Biochemist: The target is a LysR substrate-binding domain-containing protein from Brevibacillus, with this sequence: MPHGLHNLGGITYKSLWIQPYSIILPEDHPLADQTDLSIAQLAQEPFVMLEREESPQGYDYVLSLCAKHGFSPRIVSQASRTDAVLMIVDAGIGITILSHHLLLYASPSLRFIDIQDEEHQVDIVASWKTANENPSVPLFIQEVETALQRLESRQP

The starting minibinder is: MIVIIAFSKDAFEIAKPIVKEVTKKIPIDMVALVLLIDGKEKEMENFGPSPSLSKEQEEFKNEVLPLF

A model of the two together, with the target as the first chain:
């Protein structure tokens, strides 16, 4: 369940924002027009990576994904910030795989192609005491979740 | 108290203004927004009537973070 509540040891928690990973490449890249792009087609592409220390989940996902499809990514550049990675990709140095939500900040010259698998980046979780019966808590959680979903629509 | 965990700097910066605005509409005694990388707290911002976490609120946060 994408909005399921979980309970562990008197703590209730819920994932509020879960994003697919996206292949990110310049809009003029030969692969940019494909909606069914396979991961194996990326085997010869240069990769630009966010440093692992900034997002271990995302970094390890990329290595595992490429390995599942028979290759190791050829990493030609790394940066410590996502905006720098996107600028290097925009310059045509290589491609990357990062969370879909970066579409909100990306240059319009970048193309995002979502990866269709079950692994998602969990970006935001909310937690509270299970015994907390304050009715404002579920309302607060719902309002935050709604605001995050509005960002995904690209319109206020 | 609510503890909100962001697992990347980008998510933390996106969540911050949202949490701030929702706190104005729906008062909670404390909301702690935490940036968690490799199981370590890198940043925290709190929202609510108090400028800092109470001892009990800090203990709850410390119970929550290891779960993730």
């Amino acid at each position: 369940m994408p909005h399921g509540l979980h309970n562990l040891g008197g703590i209730t928690y819920k994932s509020l924002w879960i994003q697919p990973y996206s292949i990110i490449l310049p809009e003029d890249h030969p692969l940019a027009d494909q909606t069914d792009l396979s991961i194996a087609q990326l085997a010869q592409e240069p990769f630009v990576m966010l440093e692992r220390e900034e997002s271990p989940q995302g970094y390890d996902y990329v290595l595992s994904l490429c390995a599942k499809h028979g290759f190791s990514p050829r990493i030609v550049s790394q940066a410590s910030r996502t905006d720098a990675v996107l600028m290097i990709v925009d310059a045509g140095i290589g491609i990357t795989i990062l969370s879909h939500h970066l579409l909100l900040y990306a240059s319009p010259s970048l193309r995002f192609i979502d990866i269709q698998d079950e692994e998602h980046q969990v970006d935001i979780v909310a937690s509270w005491k299970t015994a907390n019966e304050n009715p404002s808590v579920p309302l607060f959680i719902q309002e935050v979740e709604t605001a995050l979903q509005r960002l995904e629509s690209r319109q206020p | 108290m609510i503890v909100i965990i962001a697992f990347s700097k980008d998510a933390f910066e996106i969540a911050k203004p949202i949490v701030k605005e929702v706190t104005k509409k729906i008062p909670i005694d404390m909301v702690a927004l935490v940036l968690l990388i490799d199981g370590k707290e890198k940043e925290m911002e709190n929202f609510g009537p108090s400028p800092s976490l109470s001892k009990e609120q800090e203990e709850f946060k410390n119970e929550v973070l290891p779960l993730f």

Structural biologist: All the structures and outcomes here are predictions from models, untested by experiment.

Biochemist: Binder F68, in the terminal loop, rests against target Y13 and V125. What does F68H do?

Structural biologist: The predicted effect is neutral. Histidine keeps Y13 and trades V125 for a hydrogen bond to target S127, apparently an even exchange. The starting design remains the parent.

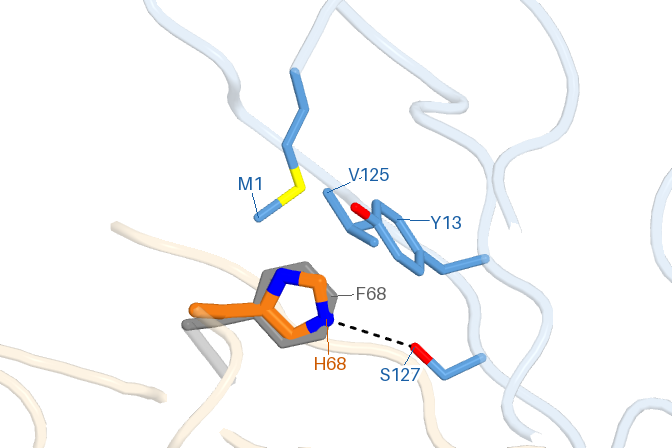
Binder F68H near target Y13, V125 and S127, with the old side chain gray, the new one orange and target residues blue. These views use one predicted model apiece and draw its polar contacts as dashes; some don't hold up in repeat predictions, and the text doesn't count them.

Biochemist: What about K25M with V64F? K25, in the binder's first helix, grazes target E143; V64, in its second, touches target I11 and S127.

Structural biologist: This mutant scores level with the parent. M25 finds no lasting contact. F64 adds target Y13, but binder L67 shifts from target I11 to L8, so the bulk may merely redistribute packing.

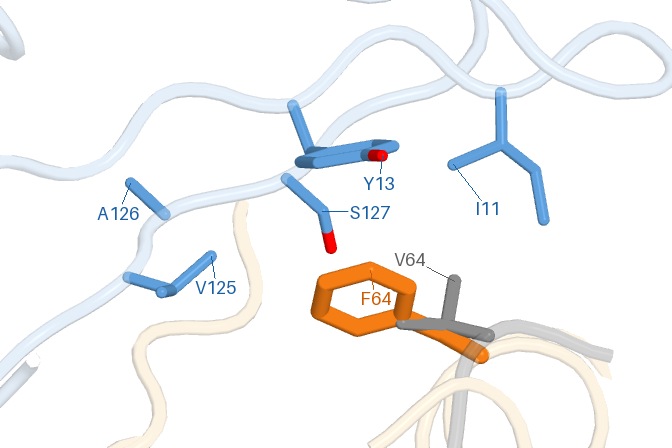
Binder V64F with target I11, Y13 and S127.

Biochemist: And I37A with F68W? I37, on the binder's second strand, lies against target P56, and F68 against Y13 and V125.

Structural biologist: Predicted binding hardly changes. Alanine gives up P56, while tryptophan keeps the old ring's partners and reaches target M1. Binder L67 loses target I11. Gains and losses may cancel.

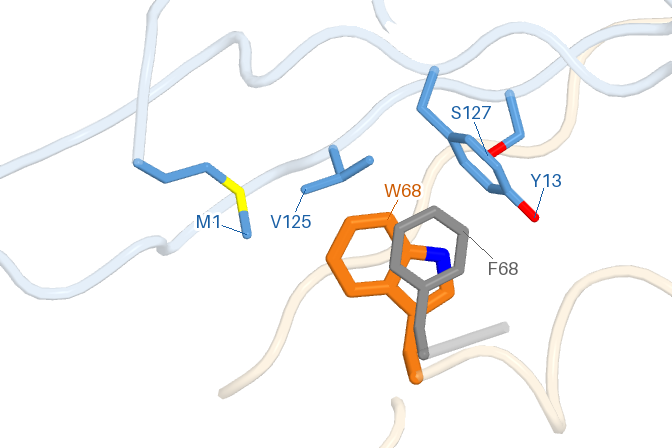
Binder F68W with target M1, Y13 and V125.

Biochemist: Binder loop residue S8 brushes target Q121 and D123, and L67, in the second helix, leans on target I11. How do S8A and L67D fare?

Structural biologist: Their combined predicted effect is neutral. A8 stays marginal, and D67 hydrogen-bonds to target Y13. Binder E63 takes over the contact with I11, perhaps covering for the leucine.

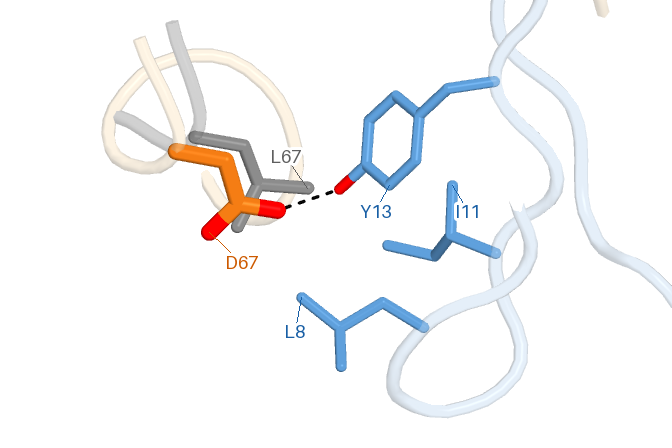
Binder L67D with target L8, I11 and Y13.

Biochemist: I26, in the loop after the binder's first helix, touches target S136, L139, F140 and E143. What happens with I26M?

Structural biologist: It scores about the same as the parent. Methionine keeps all but S136, which binder P27 picks up along with a backbone hydrogen bond to target N134. Either hydrophobic side chain seems to fit.

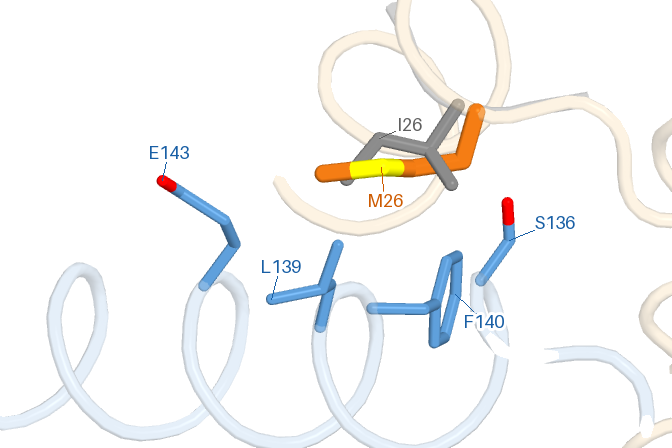
Binder I26M with target S136, L139, F140 and E143.

Biochemist: Take I5Y with V22G. I5, on the binder's first strand, pairs with the backbone of target V125. V22, in the first helix, meets target F140, E143 and V144.

Structural biologist: No real change is predicted. Y5 preserves the backbone pairing. Glycine loses most of valine's packing, but binder I4 and T23 settle against F140, possibly compensating.

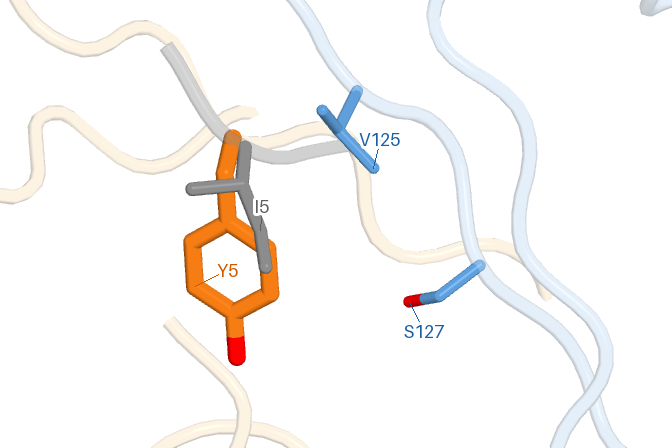
Binder I5Y with target V125 and S127.

Biochemist: What if I37K and L67Y replace the binder residues touching target P56 and I11, respectively?

Structural biologist: The mutant ties with the parent in the predictions. K37 swaps P56 for a salt bridge to target E54, and Y67 spreads over target L8, I11 and Y13. Binder I4 loses target A126; evidently new contacts need not bring a net gain.

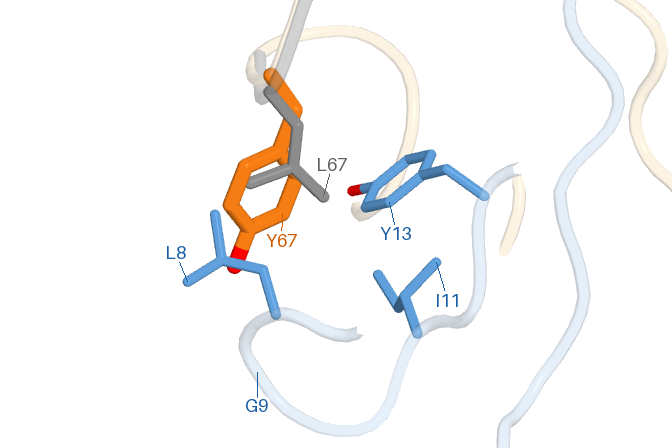
Binder L67Y with target L8, I11 and Y13.

Biochemist: F60, in the binder's second helix, sits against target I11, W128 and K129. And F60W?

Structural biologist: The predicted effect is negligible. Tryptophan touches the same residues, so the larger ring seems to find little extra to grip.

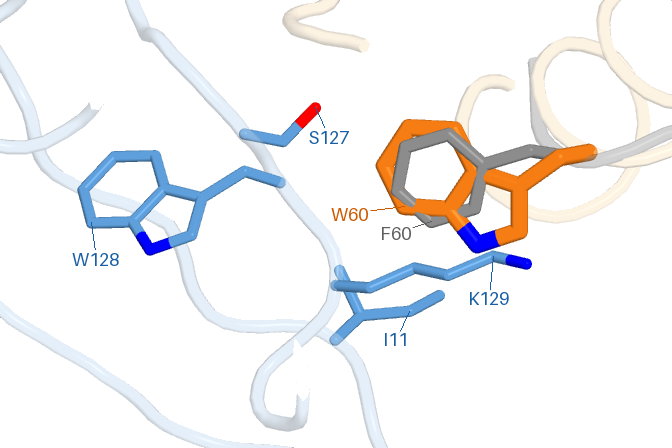
Binder F60W with target I11, W128 and K129.

Biochemist: How about I14M with L67Q? I14, in the binder's first helix, contacts target W17 and Y105, while L67 contacts target I11.

Structural biologist: Together they leave predicted binding much as it was. M14 keeps W17 and exchanges Y105 for target L148 and L151, still hydrophobic company. Q67 moves to target Y13, with binder E63 again covering I11.

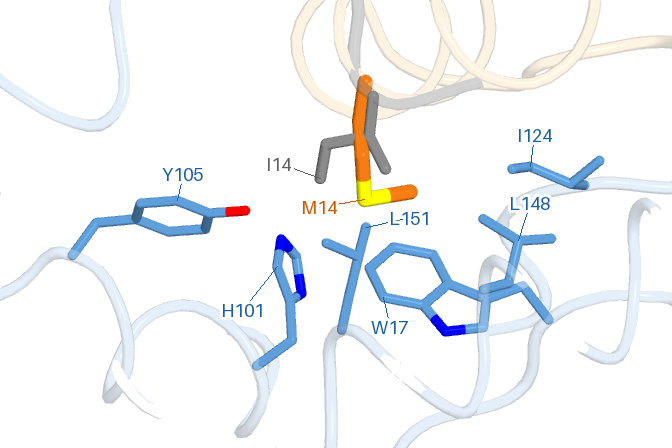
Binder I14M with target W17, Y105, L148 and L151.

Biochemist: In that same helix, D10 hydrogen-bonds to target T82 and touches L102, and T23 skims target F140. What do D10L and T23R give?

Structural biologist: A mutant that scores alongside the parent. Leucine cannot make the hydrogen bond and has little contact left, while R23 lies against F140. The bond may be dispensable, or arginine may offset its loss.

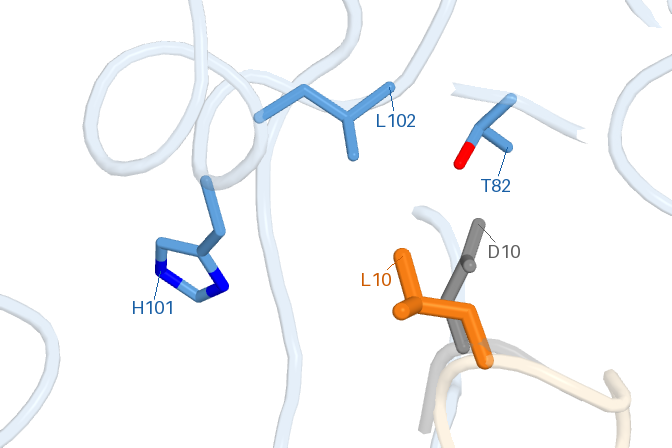
Binder D10L with target T82, H101 and L102.

Biochemist: Consider the loop replacements I28M and D38N. Binder I28 contacts target S136, V137 and F140; binder D38 touches target P56 and forms a salt bridge with R52.

Structural biologist: Their predicted effect is neutral. M28 keeps the same partners, and uncharged N38 retains only P56. That suggests the salt bridge contributes little here.

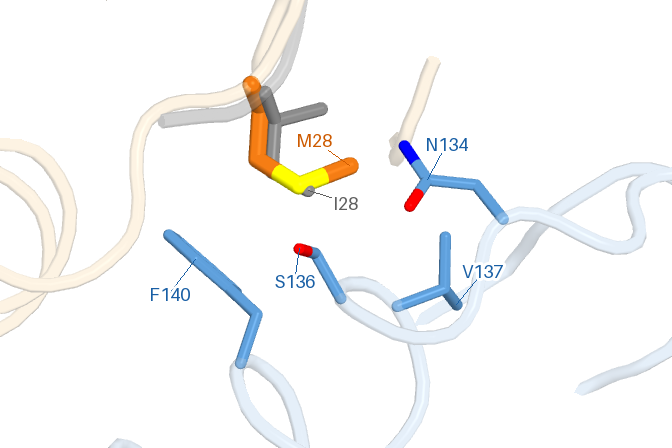
Binder I28M with target S136, V137 and F140.

Biochemist: Binder I5 holds target V125 through its backbone. What about I5V alone?

Structural biologist: Predicted binding is essentially unchanged. The hydrogen bond survives, as it does with tyrosine, so the main chain probably does the work.

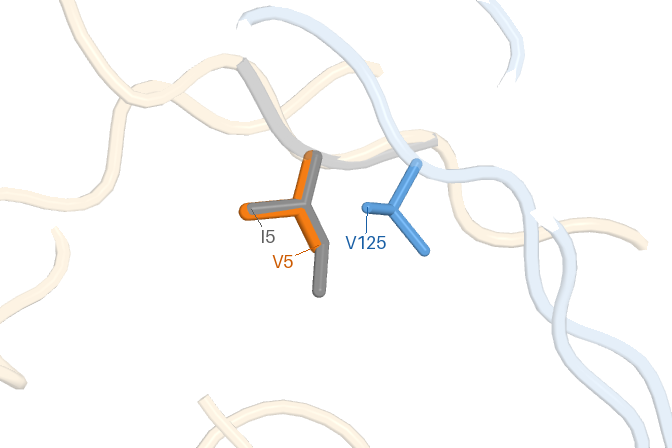
Binder I5V beside target V125.

Biochemist: And V31L with F68V? V31, on the binder's second strand, touches target F140, and F68 touches Y13 and V125.

Structural biologist: This pair scores neither above nor below the parent. L31 keeps F140, whereas V68 makes only glancing contact, suggesting that the terminal ring is optional. The parent is still the starting design.

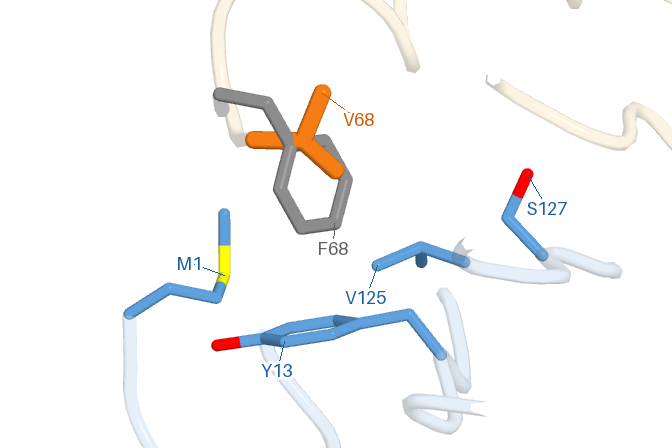
Binder F68V with target Y13, V125 and S127.

Biochemist: A11, in the binder's first helix, touches target D123. What does A11F do?

Structural biologist: It is predicted to improve binding, and this mutant becomes the parent. The ring nestles among target W17, Q19, H101, V122, D123 and I124, probably filling a pocket that alanine leaves largely empty. The gain comes even though binder F7 loses its contacts with V122 and D123.

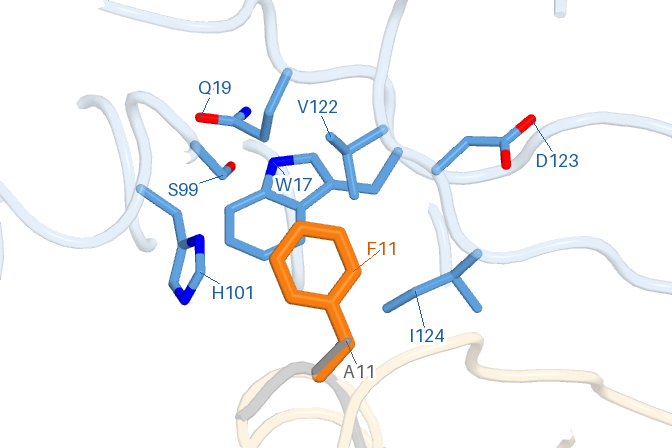
Binder A11F with target W17, Q19, H101, V122, D123 and I124.

Biochemist: What about F7R with I26M? Binder loop residue F7 now touches only target V125, and I26 lies against target S136, L139, F140 and E143.

Structural biologist: The predicted effect is positive, and both replacements carry forward. R7 forms a salt bridge with target D123. M26 again releases S136, while binder P27 hydrogen-bonds to target N134. Since I26M alone was neutral, the new charge pairing is a plausible explanation, but F7R is never tried separately.

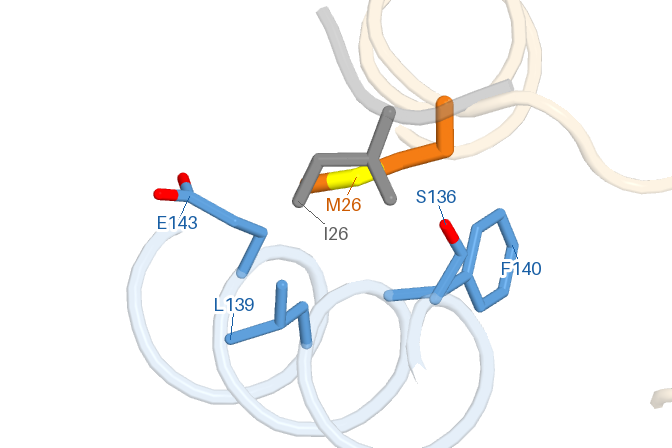
Binder I26M with target S136, L139, F140 and E143.

Biochemist: Binder F11 is surrounded by target W17, Q19, S99, H101 and V122 through I124. How does F11K fare?

Structural biologist: It scores far below the parent, so phenylalanine stays. Lysine keeps W17, D123 and I124 but loses the rest. It forms a salt bridge with D123 while binder R7 loses its own. A slender, charged chain probably fills this pocket poorly and competes with arginine for the same carboxylate.

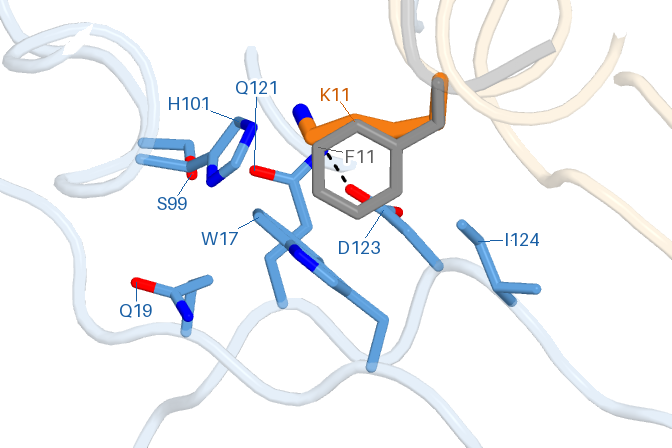
Binder F11K with target W17, Q19, H101, D123 and I124.

Biochemist: And I37Q with F68H? Binder I37 still rests on target P56, and F68 on Y13 and V125.

Structural biologist: The pair is predicted to improve binding, and both are kept. Q37 retains P56 and hydrogen-bonds to the backbone of target E54. H68 keeps Y13 and V125 and adds a hydrogen bond to S127. Adding polar bonds without sacrificing packing may explain the gain, despite binder D38 now lying near the like-charged target D60. F68H alone was neutral on the earlier parent, but neither replacement is isolated on this one.

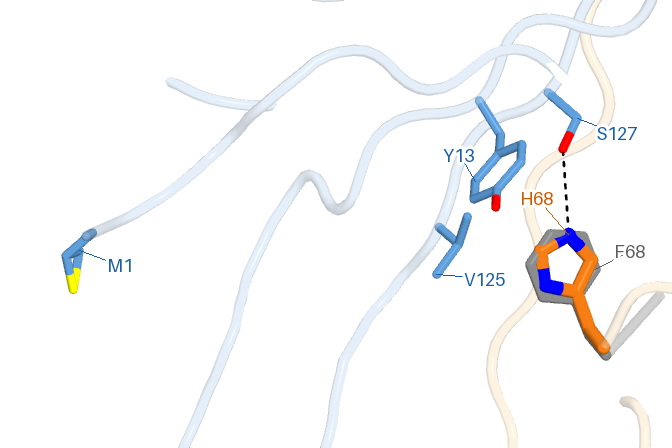
Binder F68H with target Y13, V125 and S127.

Biochemist: Which design is best overall?

Structural biologist: That one, carrying F7R, A11F, I26M, I37Q and F68H. It scores far above the start, with a confidently predicted interface. Its sequence is: MIVIIARSKDFFEIAKPIVKEVTKKMPIDMVALVLLQDGKEKEMENFGPSPSLSKEQEEFKNEVLPLH

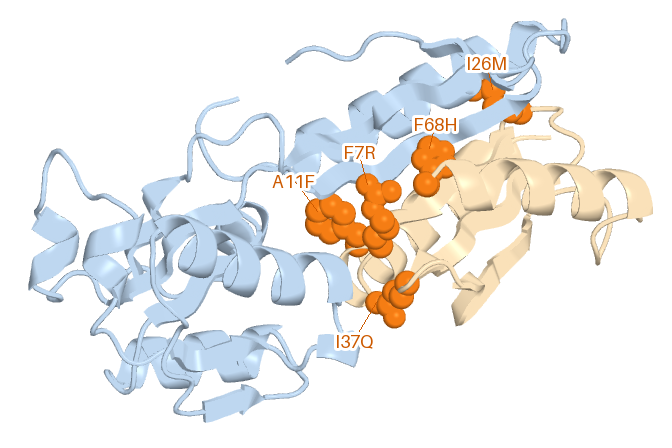
The final complex, with target pale blue, binder pale orange and side chains that differ from the start as orange spheres.

Biochemist: So what does this target want from a binder?

Structural biologist: The predictions favor a strand whose backbone, at binder positions 3 and 5, pairs with target S127 and V125. Around it, hydrophobic binder residues 2, 4, 18, 22, 26, 28 and 31 cover the target helix running from S136 to L148, especially F140, while binder F60 and V64 cover target I11. Several of these tolerate replacements; 2, 4 and 18 are never varied.

The clearest preference is at binder position 11, where an aromatic ring beside target W17 and I124 outperforms alanine and lysine. With less certainty, since they arrive in pairs, the predictions favor arginine at 7 facing target D123, and side chains at 37 and 68 that both pack and hydrogen-bond. They argue against putting lysine in the pocket at 11, even for a salt bridge, and offer little reward for extra bulk along the binder's second helix.